The starting design was a nanobody modelled against a DUF3000 domain-containing protein from Raineyella. Residues are numbered sequentially along each chain, without an antibody numbering scheme.

Target sequence: MPTPFQRVVADLRAHLWRPGLVIEEIPSPQRVAPYAVAVSADLTIRDQELGSGRLVILHDPDGIDAWQGTFRVVAYAKGAMDPEMVTDTMLADVGWSWLLEALGSHQAAYVAPSGNVACTWSRSFGGLQEQPSQAEMEIRASWTPRLDLDGGGIEAHLDAFAELLCATCGIPPLPDGVVMMTPLRQRSQER

Starting nanobody: QVQLVEYGGGSVQAGGYLRLSCVASGSIGNLFQMGWYRQAPGKERELVASIILYVLTNYADSVKGRFTISRDNAKNTVYLQMNSLKPEDTAVYYCAAQDDFTDGPEYWGQGTQVTVSS

Computed backbone of the complex, before any changes:
Amino acid sequence: MPTPFQRVVADLRAHLWRPGLVIEEIPSPQRVAPYAVAVSADLTIRDQELGSGRLVILHDPDGIDAWQGTFRVVAYAKGAMDPEMVTDTMLADVGWSWLLEALGSHQAAYVAPSGNVACTWSRSFGGLQEQPSQAEMEIRASWTPRLDLDGGGIEAHLDAFAELLCATCGIPPLPDGVVMMTPLRQRSQER
Amino acid sequence: QVQLVEYGGGSVQAGGYLRLSCVASGSIGNLFQMGWYRQAPGKERELVASIILYVLTNYADSVKGRFTISRDNAKNTVYLQMNSLKPEDTAVYYCAAQDDFTDGPEYWGQGTQVTVSS
């Protein structure tokens, strides 16, 4: 395992995630890169699951032209949206801007961002009028993190992903200084 | 559950093109990896192209620059555009998918024959 990737994996496993996120390391994708690590993310507040996601970090020491680098972050975020936003044709652009703003606000340097934003909505009529309108956003993205030569710097991208998932669920950013109490891979039977 | 059905196979002369499609039904929003595999007679099934988390594409070296995978989430369909076909591309092509990144594809289509003649 290359030293930069060892650093990324160690930092991922030691990362303190914001409250409400349940993070679990999961099997990584096969045959897509020489080295990969993956986590699942579930956002739960007041015992309600508000959204879910996946984060994959890929490494090819030889580099891949399409990445413009040796690392790639691949992210999936899904969450419930404010139904009053349901008819805004700019909604997909807003969702994409949340990714770029999250990366920027956490100083997670990157290149070559690409992705897709999908929005779905439903509205109830007649005898179902008391059922609320529903909207859902899915953000699918990848970008190349600009890490230190030793693999340092992935933490900013982890924080950006957490902020993105929360934004997708309509949850405001955490105040400065708030830290996760349930570290990845160190979840023991303290539950 | 997910069901996959392939379309678009057939016979073509070398240098020609084909477009395969794979229509998925069931729990489509959870398919984090989809791809195309092929199996020539007497050979093992091999990955041709994959699309991961709907955005990251990967190709076997033998098809880079000639084949393109794409996905239309609204139609629950994955495509394989095959250009500059060679006799070596002759195989049964299978669509495959999985809900997560476990031991490889969980769902397979029935396969569609592609035959490239000289």

The nanobody sat on the target mainly through CDR2. Its Ile52, Leu53 and Leu56 lay against a hydrophobic patch formed by target Val32, Leu58 and Val74, its Tyr54 and Val55 reached target Arg140, and its Asn58 hydrogen-bonded to the backbone of target Arg31. From CDR1, Phe32 rested on target Arg54 and Tyr76. From CDR3, Asp100 formed a salt bridge with target Arg54, while Phe101 covered target Pro29, Val56 and their neighbours. All structures and effects described here were computed, and none was confirmed by experiment.

The first variant changed binder Phe32 to Trp, Leu53 to Gly and Asn58 to Arg, and the model said this greatly weakened the interface. No reliable pose emerged. The changes enlarged the ring beside target Tyr76, removed the side chain covering target Val74 and put a positive charge near target Arg31. Any of these could have hurt, and their effects could not be separated.

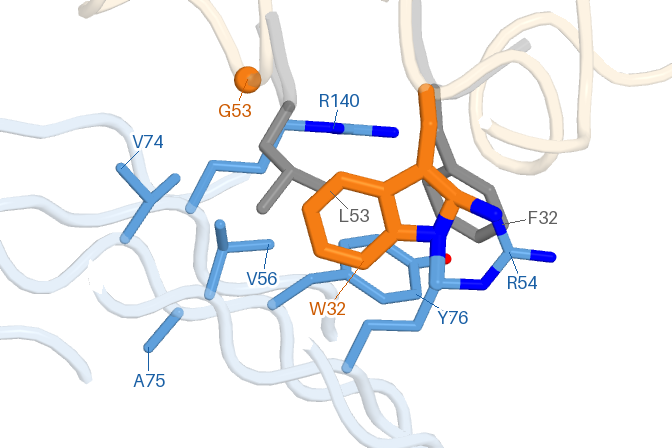
Phe32 to Trp and Leu53 to Gly near target Arg54, Val74, Tyr76 and Arg140, with old side chains in gray, new ones in orange and target residues in blue. Each close-up shows one of several predicted models, with close polar atoms joined by dashes; the discussion ignores those that don't recur across predictions.

With binder Ile52 to Asp, Asn58 to Gln and Asp100 to Thr, the predicted hold on the target loosened sharply. The model again could not place the nanobody with confidence. A carboxylate is a poor partner for target Val32, a longer amide may miss the backbone of target Arg31, and threonine cannot form a salt bridge with target Arg54. The starting design remained the working design.

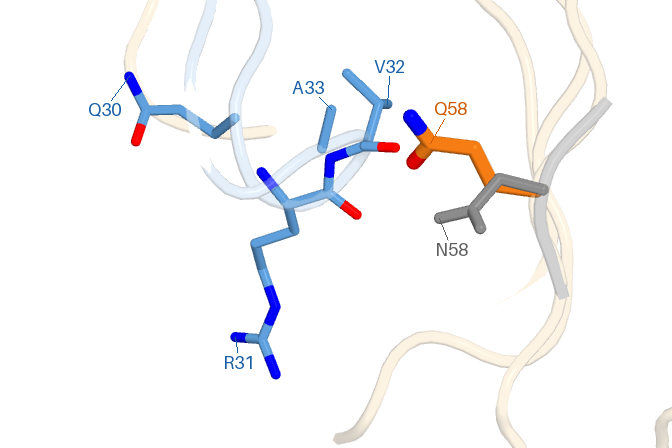
Asn58 to Gln beside target Gln30, Arg31, Val32 and Ala33, with the variant laid onto the earlier pose.

As a result of changing binder Leu56 to Pro in CDR2, predicted affinity increased. Leucine had packed against target Leu58 and Val74, whereas proline made a backbone hydrogen bond to Trp67 in a target helix. The pose shifted, too: binder Leu53 moved from target Val74 to Arg140 and Ala141, Thr57 bonded to the backbone of target Val32, and Phe32 left target Arg54 and Tyr76. Proline restricts the backbone, and may have held the loop in a shape suited to these bonds. This variant became the working design.

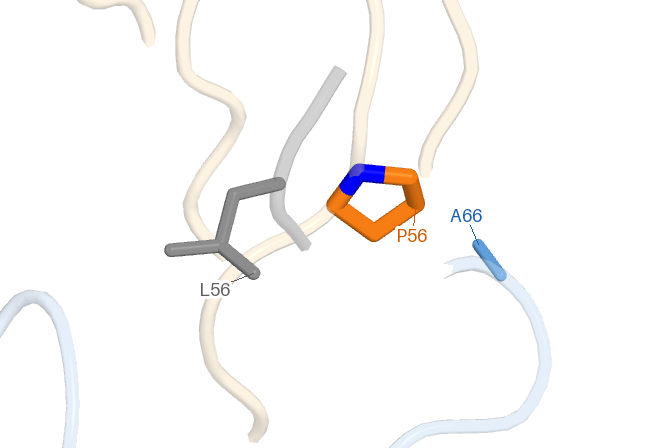
Leu56 to Pro near target Ala66, with the old binder laid onto the new pose.

Changing binder Gly29 to Tyr, Asn30 to Arg and Phe101 to Met together was a predicted gain for binding. In CDR1, glycine had made no lasting contact, but Tyr29 lay against target Ala118 and formed a backbone hydrogen bond with target Asn116. Arg30 brought a potentially repulsive charge close to target Arg140, which asparagine had only grazed. Met101 kept the contact with target Val56 but not Arg54, and binder Val55 gained target Ala66. The added CDR1 contacts were a plausible cause, though no change was tested alone. All three were carried forward.

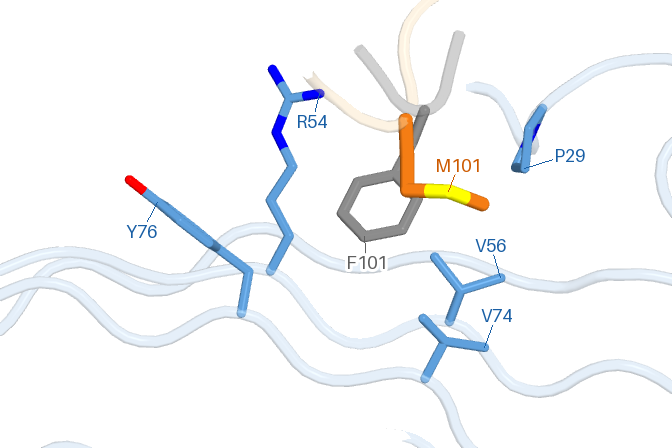
Phe101 to Met among target Pro29, Arg54, Val56, Val74 and Tyr76.

The model said that changing binder Asp100 to Gln weakened the interface. Aspartate had paired with the positive charge of target Arg54, while neutral glutamine found no stable partner. The lost salt bridge was the likely reason, and Asp100 stayed.

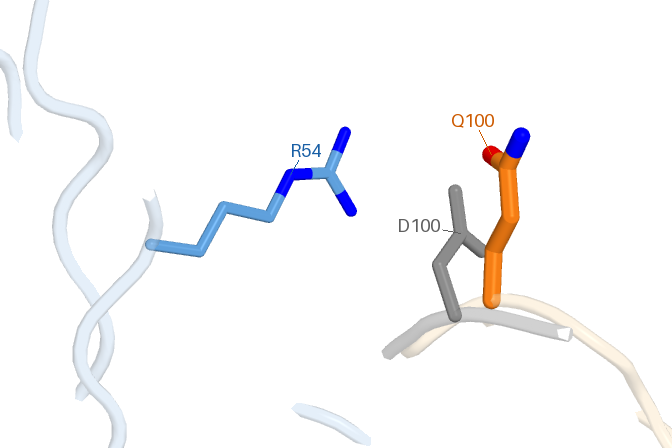
Asp100 to Gln beside target Arg54.

With binder Pro56 to Val, Thr102 to Val and Asp103 to Ser, the computed hold became much looser. No dependable pose was found. The two CDR3 residues had only brushed the target, around Pro29 and Gln30, whereas Pro56 had bonded to target Trp67. That made the loss of proline a natural suspect, although this combination could not prove it.

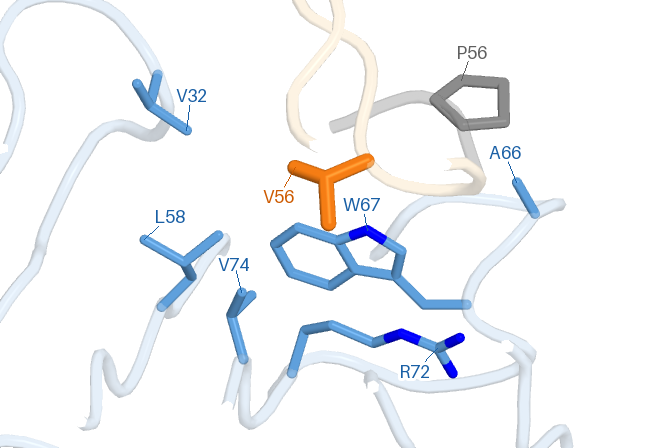
Pro56 to Val near target Val32, Leu58, Ala66, Trp67 and Val74.

Predicted affinity decreased when binder Leu53 was changed to Phe. Leucine had fitted against target Arg140 and Ala141. The ring kept Arg140 and reached Val74, but gave up Ala141. Around it, binder Phe32 lost target Val74 and Arg140, and Tyr54 exchanged its hydrogen bond to target Asn116 for simple packing. Although binder Arg30 gained contact with target Arg140, the larger side chain seemed to displace useful neighbours, and leucine was kept.

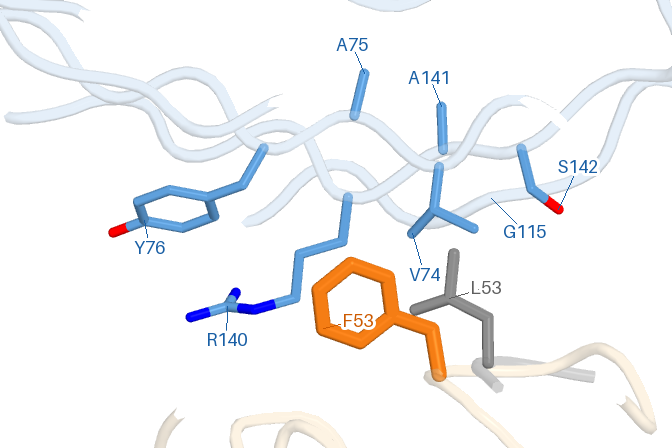
Leu53 to Phe among target Val74, Tyr76, Arg140 and Ala141.

Changing binder Tyr54 to Ile was, by the model's reckoning, a non-event for binding. Tyrosine had rested on target Gly115 and hydrogen-bonded to Asn116, while isoleucine only skimmed target Ser114. Those tyrosine contacts apparently added little, perhaps because a polar group can bond to water about as well as to the target. The working design kept Tyr54.

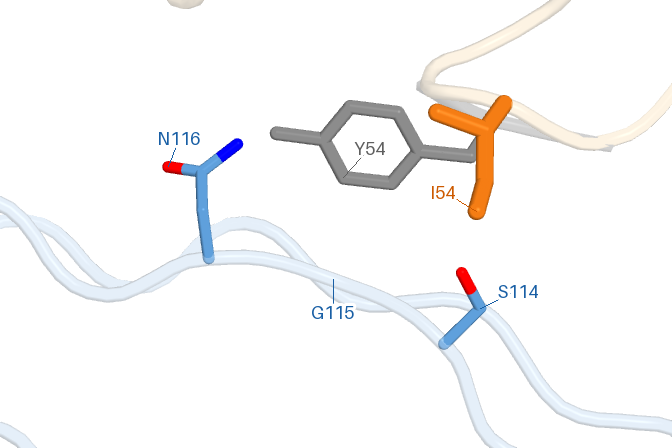
Tyr54 to Ile beside target Ser114, Gly115 and Asn116.

The model said that changing binder Val55 to Arg severely weakened the interface. Valine had nestled against target Ala66 and Arg72, and with arginine there was no trustworthy pose. A long, positive side chain probably lacked room here and may have been repelled by Arg72, so valine stayed.

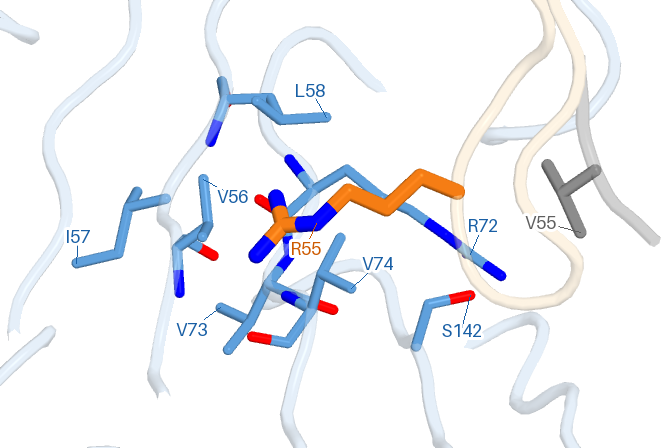
Val55 to Arg near target Val56, Leu58, Arg72 and Val74, with the variant laid onto the earlier pose.

With binder Thr57 to Tyr, the modelled hold loosened greatly. Tyrosine preserved the hydrogen bond to the backbone of target Val32 and the contact with Trp67, and it traded target Leu58 for packing on Val32, Ala33 and Ile64. Binder Tyr29 and Arg30 gained contacts as well, while Phe32, Gln33 and framework Leu47 lost theirs with target Arg140, Val32 and Arg31, respectively. The ring may have disturbed the seating of the nanobody, but the contacts did not readily explain so large a drop. Threonine was retained.

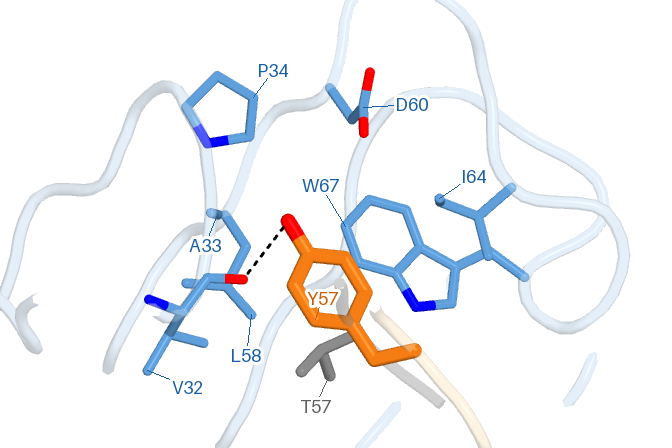
Thr57 to Tyr among target Val32, Ala33, Leu58, Ile64 and Trp67.

After binder Tyr54 was changed to Leu, predicted affinity held about level. Like isoleucine, leucine gave up target Gly115 and Asn116 and made only glancing contact with Ser114. Elsewhere, binder Arg30 settled against target Arg140 and Thr57 left target Leu58. The two similar results suggested that this position did not need an aromatic ring or a hydroxyl. With nothing gained, Tyr54 remained.

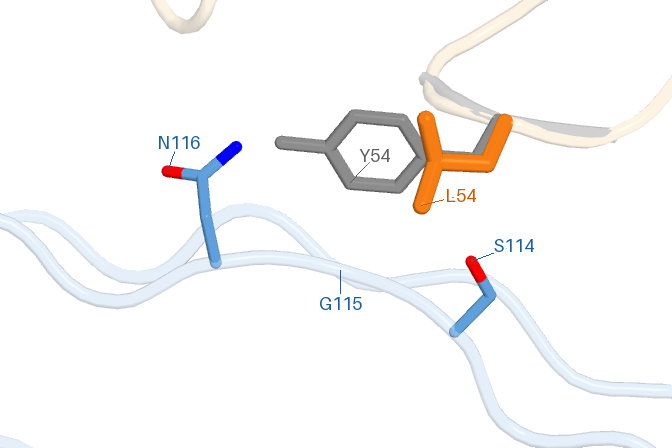
Tyr54 to Leu beside target Ser114, Gly115 and Asn116.

Changing binder Phe32 to Ile in CDR1 came out as a computed gain for binding. Phenylalanine had by then been lying against target Val74, Tyr76 and Arg140. Isoleucine kept Tyr76 and Arg140 and released Val74, while binder Ser50 came into contact with target Val32. A smaller hydrophobic side chain may have let the neighbouring loops settle more comfortably. Ile32 entered the working design.

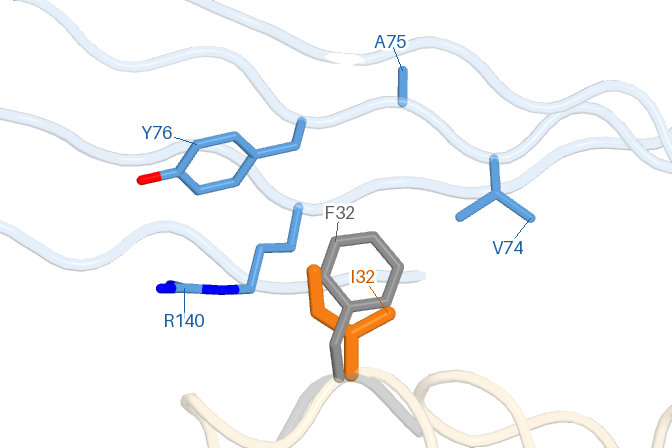
Phe32 to Ile near target Val74, Tyr76 and Arg140.

The model said that changing binder Met101 to Trp weakened the interface. Methionine had been touching target Arg54, Val56 and Val74, and tryptophan kept the valines while swapping Arg54 for Pro29. Binder Pro56 gained target Ala66, but Asp103 lost both its packing and its hydrogen bond at target Gln30, and Ser50 left target Val32. The rigid indole probably nudged CDR3 away from that target loop. The more flexible methionine stayed.

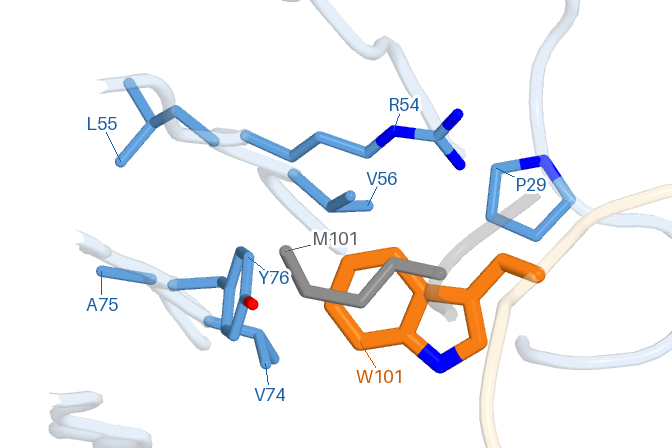
Met101 to Trp among target Pro29, Arg54, Val56 and Val74.

With binder Thr102 to Asp, the predicted hold was essentially unchanged. Both residues only brushed target Pro29 and Arg54, and binder Ser50 lost its contact with target Val32. The new negative charge formed no salt bridge with Arg54, suggesting that proximity to an opposite charge was not enough without suitable geometry. The change was not adopted.

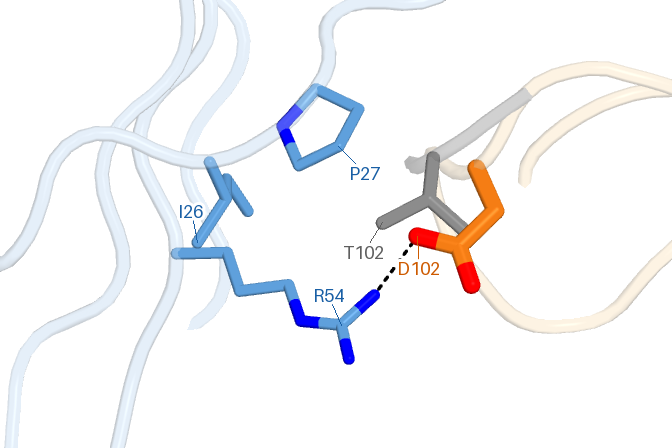
Thr102 to Asp near target Ile26, Pro27 and Arg54.

Expected affinity held when binder Arg30 was changed to Lys. Arginine had been forming a salt bridge with target Glu138 while sitting near the like charge of target Arg140. Lysine did neither and simply packed against Arg140. An attraction and a repulsion may have been lost together, leaving little net effect. Arg30 was kept.

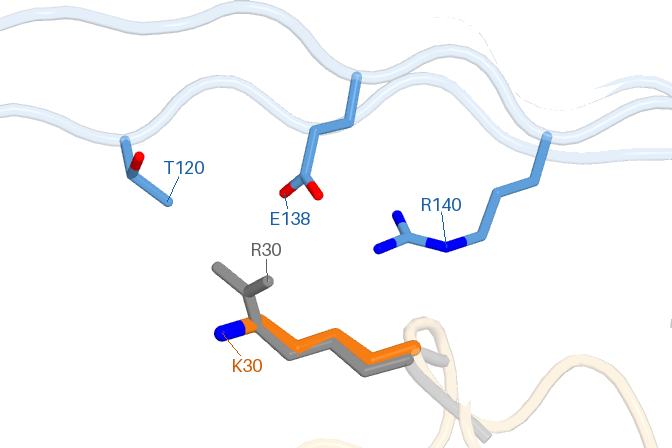
Arg30 to Lys near target Thr120, Glu138 and Arg140.

As the model saw it, changing binder Gly104 to Arg in CDR3 was a gain for binding. Glycine had grazed target Arg31, and arginine made no lasting contact of its own. Its neighbour Asp103, however, now packed against target Arg31 and bonded to its backbone, and binder Leu53 gained a backbone hydrogen bond to target Ser114. Binder Ser50 and Met101 lost target Val32 and Arg54, respectively. The benefit was probably indirect, perhaps because replacing a flexible glycine steadied the loop. The change was carried forward.

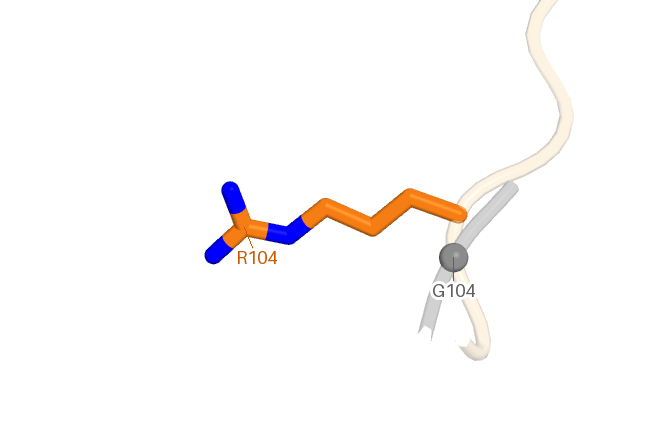
Gly104 to Arg, with no target residue close enough to be drawn.

That variant was the best design overall, with a confidently modelled interface and far better predicted binding than the start. It combined Gly29 to Tyr, Asn30 to Arg, Phe32 to Ile, Leu56 to Pro, Phe101 to Met and Gly104 to Arg.

Final nanobody: QVQLVEYGGGSVQAGGYLRLSCVASGSIYRLIQMGWYRQAPGKERELVASIILYVPTNYADSVKGRFTISRDNAKNTVYLQMNSLKPEDTAVYYCAAQDDMTDRPEYWGQGTQVTVSS

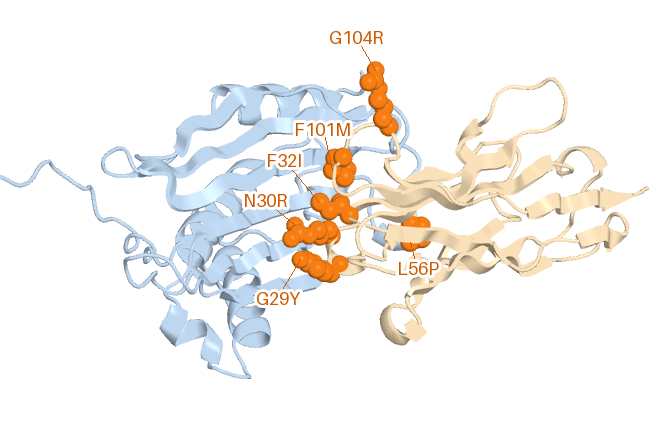
The whole final complex, with the target in pale blue, the binder in pale orange and the side chains that differ from the start as orange spheres.

For this target, the predictions favor an interface carried by a compact CDR2 and hydrogen bonds involving the backbone. That means binder Pro56 at target Trp67, Thr57 and Asn58 along target Val32 and Arg31, and modest hydrophobic side chains at binder positions 52, 53 and 55, facing target Val74, Ala141 and Ala66. In CDR1, they favor isoleucine over phenylalanine at 32, with Tyr29 on target Ala118 as part of a successful combination. In CDR3, they favor a negative charge at 100, flexible methionine at 101 over the target's valines, and arginine rather than glycine at 104, with Asp103 lying along target Gln30 and Arg31. Binder positions 30, 54 and 102 tolerated the single changes tried. The predictions argue against bulky rings at binder positions 53, 57 and 101, and against arginine at 55, beside target Arg72.